# A nanobody against a Pseudomonas IS110 family transposase

Target sequence, from the transposase: MISYFVGLDVSKATLDVGFLPESIPQFQVRNDSEGFAQLIACLNELEVERVLLEATGGYERAVFKALRLEGLNVVRVNPRRCRDYASAMGKIAKTDKIDAQMLARFARDFEDCRR

Starting binder, a nanobody: EVQLQASGGGLVQAGGSLRLSCAASGRTSFIIGFAWFRQAPGKEREFVTAIQRTGTSTSYTDSVKGRFTISRDNAKNTVYLEMNSLKPEDTAVYYCATAFRVLDDGDYKPSSFAYWGQGTQVTVSS

This is the structural model for those sequences.
């Protein structure tokens, strides 16, 4: 019944994972194959409508591929779109950096013709 | 939520051994790491050892290196502490704890851990 929207804040070493609804606490895994397996195990326990992440210069490529291979609805968006969304949502000092929770909200509000 | 149940404590003579267990239940797939802390009477809760949920990374406080071994059984969502060559100074309530994020040496403070067990008493007689 409840569907989740997921935001991934990708760094070189780690992935921060945020959820909407916020009934699931944020967590962090390594940005490597073991971290991907743990992330996938967590997401497979949930009804996930969409996963959204920024296209940030290559650190996101491996996790994006891993989630796609699992059949998850994962979307990469350019950083400008993420920043425009954050500005439109009126997030203040907490939006100088786009975090996993903002990306989860964008995953909910994302509209695209893409499958 | 996560619930943690620690067990295996008891009374043992100096030089003896004990094995502690900590079983996790609930939303355990979000656990990223496990740790053991201990608290002696009148003292602050102190870090003993930690293990990541995946990989081989472990950490130990200096006073237990070579004597204590942390291990995990991910299928049972259980972490273990093998304690050998026990000393009276090891007497404490031992607590297990979980983290939802990757930890480094600076993160081994009680405030870095999300869920805690009730604790199990270890008493080492001289």
């Amino acid at each position: 019944m409840i569907s989740y929207f997921v935001g991934l804040d990708v760094s070189k070493a780690t992935l921060d994972v945020g959820f909407l609804p916020e009934s699931i606490p944020q967590f962090q895994v390594r940005n490597d194959s073991e971290g991907f397996a743990q992330l996938i195990a967590c997401l497979n326990e949930l009804e996930v409508e969409r996963v959204l992440l920024e296209a940030t210069g290559g650190y996101e490529r491996a996790v994006f591929k891993a989630l796609r291979l699992e059949g998850l609805n994962v979307v990469r968006v350019n950083p400008r779109r993420c920043r425009d969304y954050a500005s439109a949502m009126g997030k203040i000092a907490k939006t100088d950096k786009i975090d996993a929770q903002m990306l989860a909200r964008f995953a909910r509000d994302f509209e695209d013709c893409r499958r | 939520e996560v619930q943690l149940q620690a067990s295996g404590g008891g009374l043992v003579q100096a030089g003896g051994s004990l094995r502690l267990s900590c079983a996790a239940s609930g939303r355990t797939s979000f656990i990223i790491g496990f740790a053991w802390f201990r608290q002696a009477p009148g003292k602050e809760r102190e870090f003993v050892t930690a293990i990541q949920r995946t990989g081989t990374s472990t950490s130990y406080t200096d006073s237990v290196k070579g004597r204590f071994t942390i291990s995990r059984d991910n299928a049972k969502n259980t972490v273990y502490l093998e304690m050998n060559s026990l000393k009276p100074e090891d007497t404490a309530v031992y607590y297990c704890a979980t983290a939802f994020r990757v930890l480094d040496d600076g993160d081994y403070k009680p405030s870095s851990f999300a869920y805690w067990g009730q604790g199990t008493q270890v008493t080492v007689s001289s």

## The site

The target offers a strand from Phe27 to Arg30, a loop just before it carrying Ile24 and Pro25, and a helix presenting Glu34, Gln38, Ala41, Cys42 and Glu45. The nanobody's CDR3 loop lies along the strand, CDR2 approaches Glu34, and CDR1 reaches between the helix and Phe27. Residues are numbered sequentially along each chain, without an antibody numbering scheme.

All structures and binding effects described here come from computational prediction, and none from laboratory measurement. Each variant is built on, and compared with, the best design so far, called the parent. Substitutions are always in the binder.

## CDR3 at the strand

With Phe100Asn, predicted binding comes out stronger than for the parent. Phe100 rests against target Pro25 and Phe27 while its backbone hydrogen-bonds to that of target Gln28. Asn100 gives up Pro25 but keeps the rest. A large ring is apparently unnecessary here, and a compact polar side chain may sit more comfortably beside the paired backbones. Asn100 is carried forward.

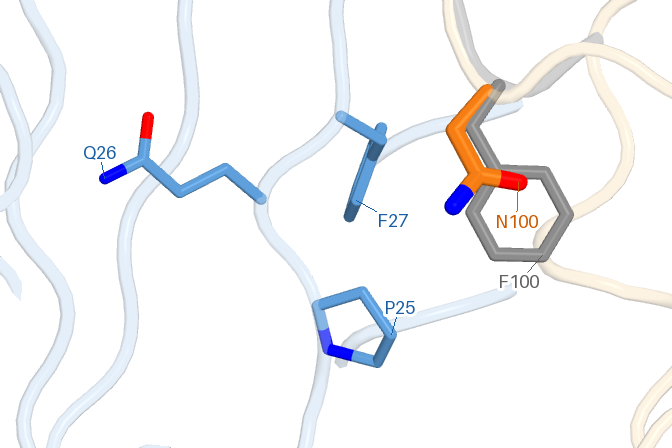
Phe100Asn beside target Pro25, Gln26 and Phe27, with the old side chain gray, the new one orange and the target's residues blue. Here and below, any dashes link polar atoms that lie close in one sampled model; the text follows the consensus of the predictions, so the two can differ.

## CDR1 and CDR2 along the helix

When Thr54Leu and Tyr115Ile are applied, the hold on the target is expected to weaken. Leu54 adds target Glu34 to the packing Thr54 makes with target Gln38, and binder Ile31 and Ile32 gain contacts with Gln38. Ile115 loses the tyrosine's faint touch on target Pro25. A hydrocarbon side chain may suit the polar Glu34 and Gln38 poorly, but either substitution could be responsible. The parent stays.

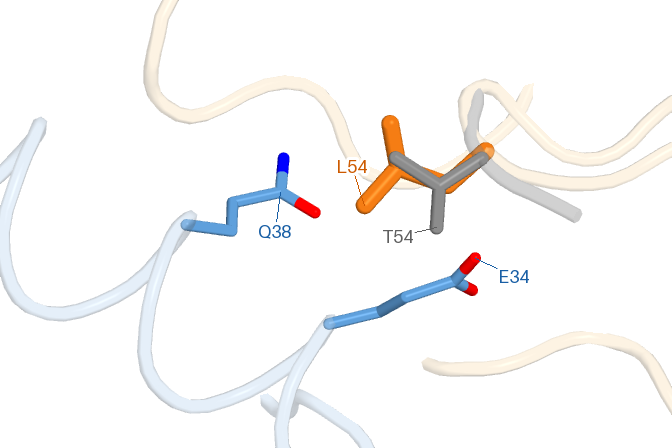
Thr54Leu next to target Glu34 and Gln38.

Here Ser29Arg, Phe30Trp and Tyr115Gln are examined, and they diminish modelled binding. Arg29 replaces the serine's hydrogen bond to target Glu45 with a salt bridge and leans on target Cys42. Trp30 keeps the phenylalanine's contacts with target Ile24, Phe27 and Cys42, trading Phe19 for Leu46. Gln115 makes no lasting contact. The new pairings look attractive, but adjacent bulky residues may crowd CDR1. None is kept.

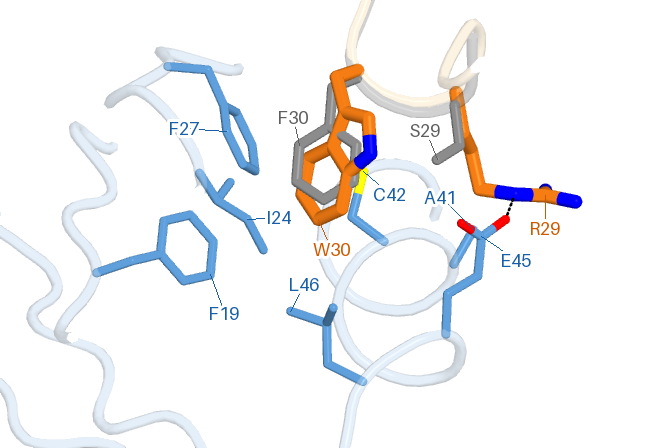
Ser29Arg and Phe30Trp among target Phe19, Ile24, Phe27, Cys42, Glu45 and Leu46.

In the variant with Ser29Thr and Phe30Leu, predicted recognition of the target is better. Threonine retains the hydrogen bond to target Glu45 and, with its extra methyl group, also packs against target Ala41 and Cys42. Leu30 withdraws from target Phe19, Ile24 and Cys42 to lie on Pro25 and Phe27. Binder Thr54 gains a hydrogen bond to target Glu34. The pair may fit the helix better, though the credit cannot be divided. Both enter the parent.

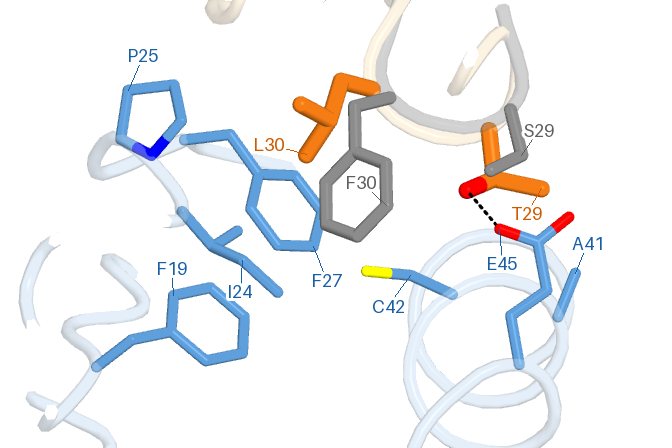
Ser29Thr and Phe30Leu with target Ile24, Pro25, Phe27, Ala41, Cys42 and Glu45.

The modelled interface after Leu30Phe, Gly55Thr and Tyr115Gly is plausibly less stable. Phe30 regains target Ile24 and Cys42 and leaves Pro25, while binder Arg27 loses its salt bridge to target Glu45. Thr55 only grazes target Glu34, as glycine does, and Gly115 no longer reaches Pro25. The lost charge pair is one possible cause, and the parent is retained.

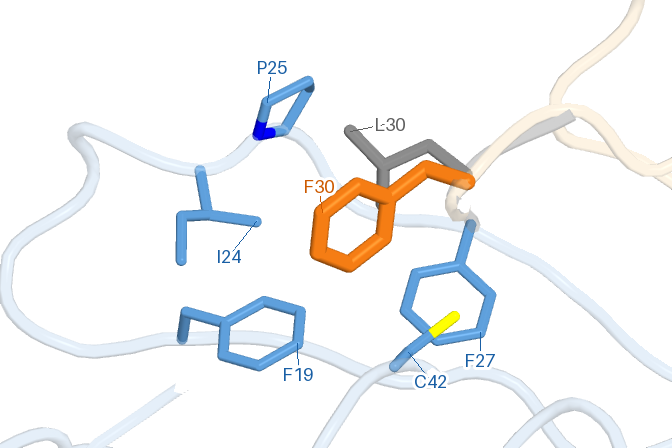
Leu30Phe near target Phe19, Ile24, Pro25, Phe27 and Cys42.

## The strand, Arg30 and their surroundings

With Gln52Glu introduced, predicted affinity holds about steady. Gln52 hardly meets target Arg30, whereas glutamate forms a salt bridge with it. Charged groups must shed water to pair, which may cancel the benefit. The parent keeps Gln52.

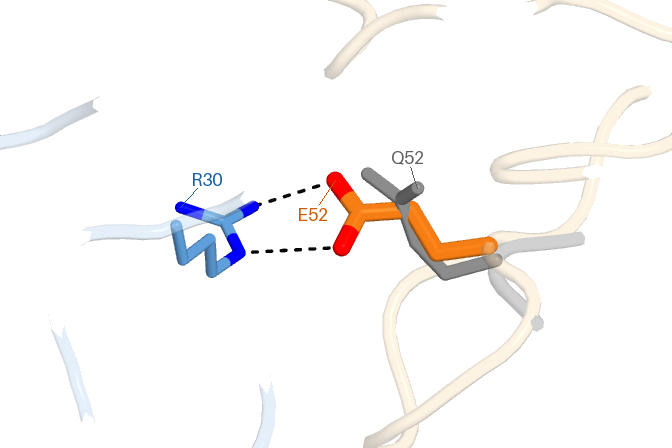
Gln52Glu facing target Arg30.

With Arg27Phe, Asn100Arg and Val102Ile, computed binding comes out far weaker than for the parent. Phe27 of the binder touches target Leu46, giving up the arginine's packing on target Ile24 and its salt bridge to Glu45. Arg100 keeps the backbone pairing with target Gln28 but leaves target Phe27. Ile102 behaves much like valine, adding packing on Gln28. Binder Tyr115 settles onto target Pro25, while Thr54 comes away from target Gln38. The losses at positions 27 and 100 are reasonable suspects, and all three substitutions are dropped.

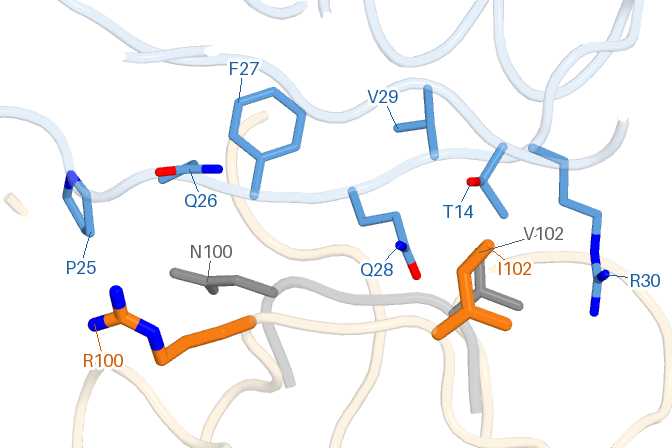
Asn100Arg and Val102Ile along target Pro25, Gln26, Phe27, Gln28, Val29 and Arg30.

When Thr29Tyr, Thr54Arg and Asp104Ser are applied, predicted binding weakens sharply. The model cannot place the binder reliably, so only the old contacts can guide us. Thr29 fits against the helix, Thr54 hydrogen-bonds to target Glu34, and Asp104 forms a salt bridge with target Arg30. Enlarging both threonines and removing that charge may disturb all three loops at once. The parent stands.

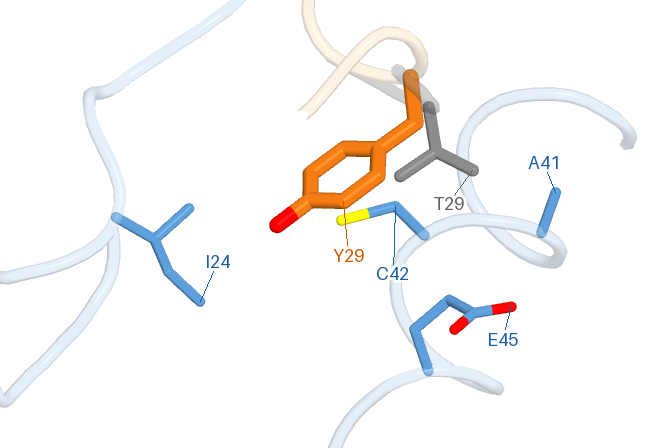
Thr29Tyr beside target Ile24, Ala41, Cys42 and Glu45.

Here Thr29Ile and Val102Met are examined, and they greatly diminish expected binding. Again no trustworthy arrangement of the complex emerges. Isoleucine lacks the hydroxyl that Thr29 offers target Glu45, and methionine is longer and more flexible than the valine seated on target Val29 and Arg30. Either could matter, and neither is kept.

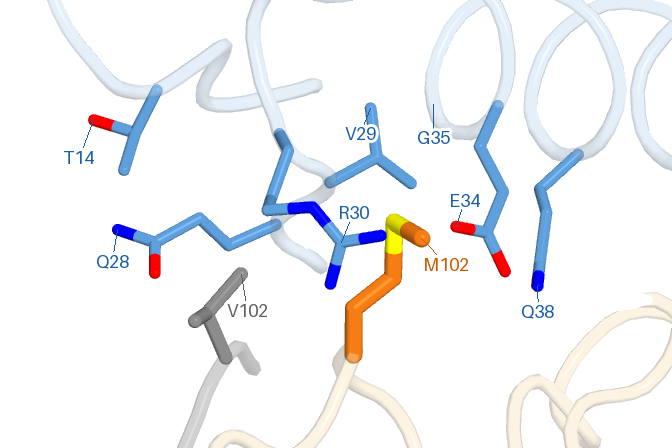
Val102Met near target Thr14, Gln28, Val29 and Arg30.

In the Gln52Thr variant, modelled recognition of the target is much poorer. The shorter side chain loses the slight contact with target Arg30. Binder Thr54 also leaves target Gln38, although the backbone of binder Ile31 gains a hydrogen bond to it. These small shifts do not explain so large a drop. Since glutamate is tolerated, side-chain length or the absence of branching near the backbone may matter here. The substitution is discarded.

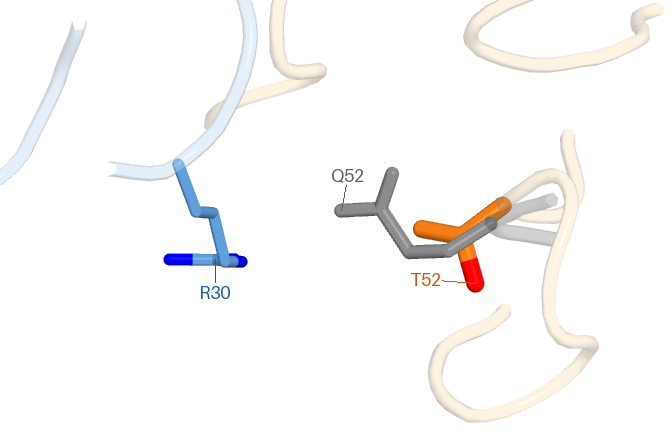
Gln52Thr opposite target Arg30.

The modelled interface after Gln52Glu, Arg101Lys and Tyr115Trp is plausibly more stable. Glu52 again pairs with target Arg30. Lys101 only skims target Gln28, where arginine packs, and Trp115 touches target Pro25 as lightly as tyrosine does. Meanwhile binder Asn100 gains a hydrogen bond to the backbone of target Gln26, and Val102 reaches target Thr14. Because Gln52Glu alone is neutral, the gain probably needs at least one of its companions, perhaps through a reseating of CDR3. All three are carried forward.

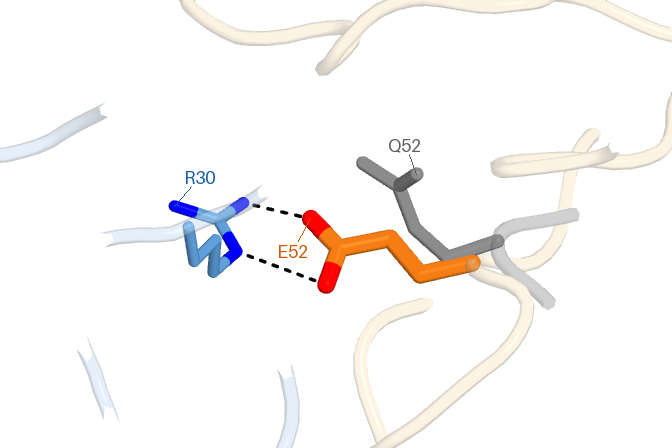
Gln52Glu with target Arg30.

## Around Gln38 and Glu45

With Ile32Val, Gly33Ala and Thr54Asn introduced, predicted affinity rises. Val32 exchanges packing on target Phe27 for light touches on Phe27, Gln28, Val29 and Gln38. Position 33 has no sustained target contact before or after. Asn54 still rests on target Glu34 but directs its hydrogen bond to Gln38, which also gains one from the backbone of binder Thr29. Amides can both donate and accept hydrogen bonds, so asparagine is a sensible partner for glutamine, though its contribution is not isolated. This variant becomes the parent.

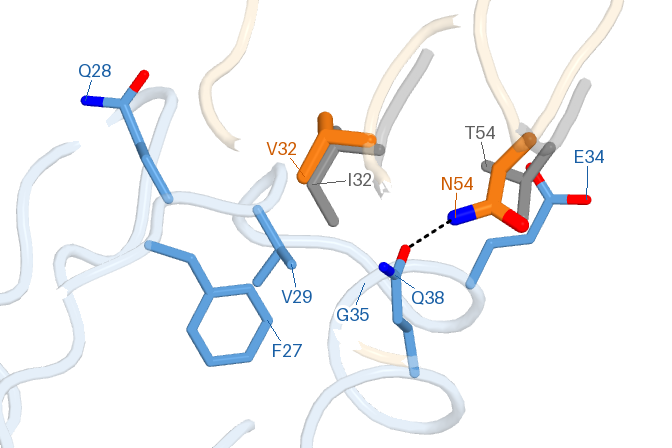
Ile32Val and Thr54Asn among target Phe27, Gln28, Val29, Glu34 and Gln38.

With Arg27Ile, Leu30Phe and Gly55Leu, computed binding comes out far weaker, and the binder's position becomes uncertain. Isoleucine cannot replace the salt bridge from Arg27 to target Glu45. Phenylalanine adds bulk where Leu30 fits against target Ile24, Pro25 and Phe27. Leucine may also restrict the backbone at position 55, where glycine hydrogen-bonds to target Glu34. The parent is unchanged.

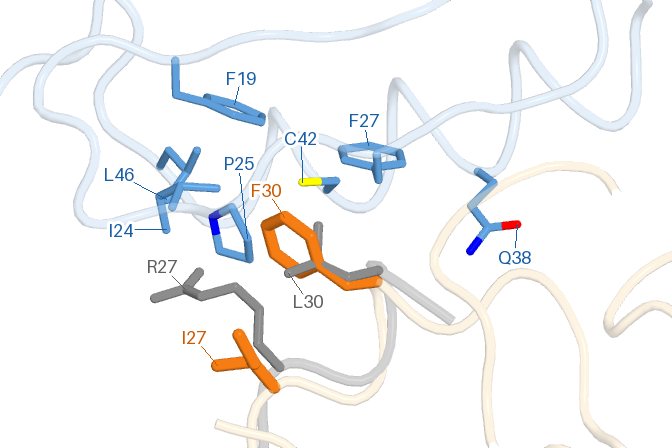
Arg27Ile and Leu30Phe near target Ile24, Pro25, Phe27, Cys42 and Leu46.

When Arg27Thr, Arg53Ile and Lys101Ser are applied, predicted binding weakens greatly, with no dependable model of the complex. Three positive charges disappear together. Arg53 and Lys101 merely brush target Gln38 and Gln28, respectively, so the loss of Arg27's pairing with target Glu45 is the most visible explanation, though an unproven one. None is adopted.

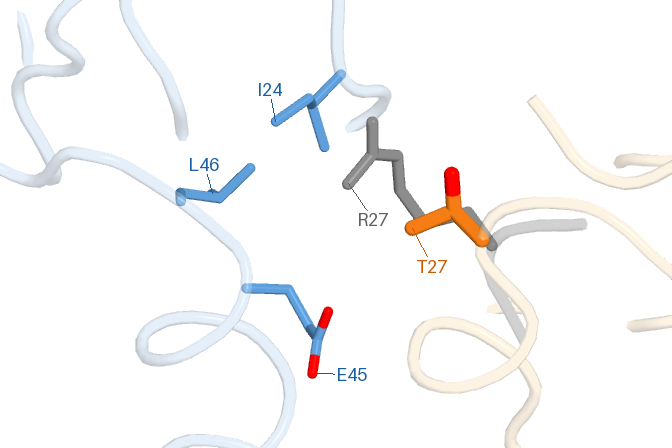
Arg27Thr beside target Ile24, Glu45 and Leu46.

Here Arg53Ser is examined, and it diminishes expected binding. Ser53 hydrogen-bonds to target Gln38, which arginine scarcely touches, but binder Asn54 switches its own bond from Gln38 to target Glu34. The new bond may simply displace a useful one, and the lost positive charge could matter beside this acidic helix face. Arg53 stays.

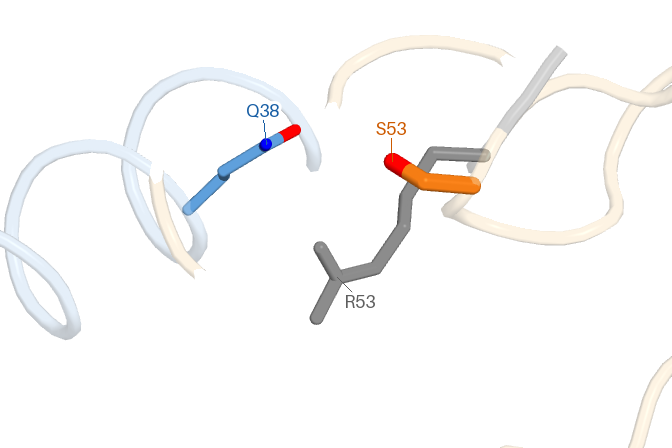
Arg53Ser next to target Gln38.

## The assembled interface

The best design overall carries Ser29Thr, Phe30Leu, Ile32Val, Gly33Ala, Gln52Glu, Thr54Asn, Phe100Asn, Arg101Lys and Tyr115Trp. It is predicted to bind far better than the starting nanobody, and its interface is modelled with confidence.

Final sequence: EVQLQASGGGLVQAGGSLRLSCAASGRTTLIVAFAWFRQAPGKEREFVTAIERNGTSTSYTDSVKGRFTISRDNAKNTVYLEMNSLKPEDTAVYYCATANKVLDDGDYKPSSFAWWGQGTQVTVSS

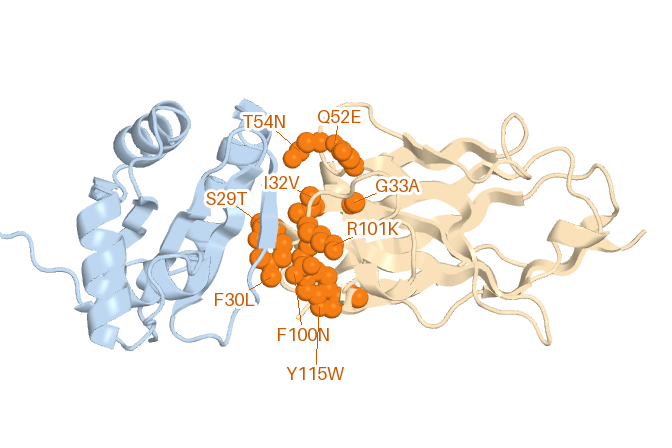
The whole final complex, with the target pale blue, the binder pale orange and the side chains that differ from the start shown as orange spheres.

## What this target wants

In CDR1, the predictions favor arginine at position 27 to pair with target Glu45, a small hydroxyl-bearing threonine at 29 against the helix, and a modest hydrophobic leucine at 30 on target Ile24, Pro25 and Phe27. The backbones of binder residues 29 and 31 engage target Gln38.

In CDR2, they favor glutamate or glutamine at 52 facing target Arg30, arginine at 53, a small polar asparagine at 54 for Gln38, and glycine at 55 beside target Glu34. In CDR3, they favor compact side chains, Asn100 and Val102, whose backbones hydrogen-bond to target Gln28.

The clearest things to avoid are threonine at 52 and serine at 53, each unfavorable on its own. Removing Arg27, placing bulky residues at 29 or 54, and putting an aromatic ring back at 30 also accompany weaker predicted binding, but always alongside other substitutions. An added salt bridge or hydrogen bond is no guarantee of improvement, so judge each by what happens to its neighbors.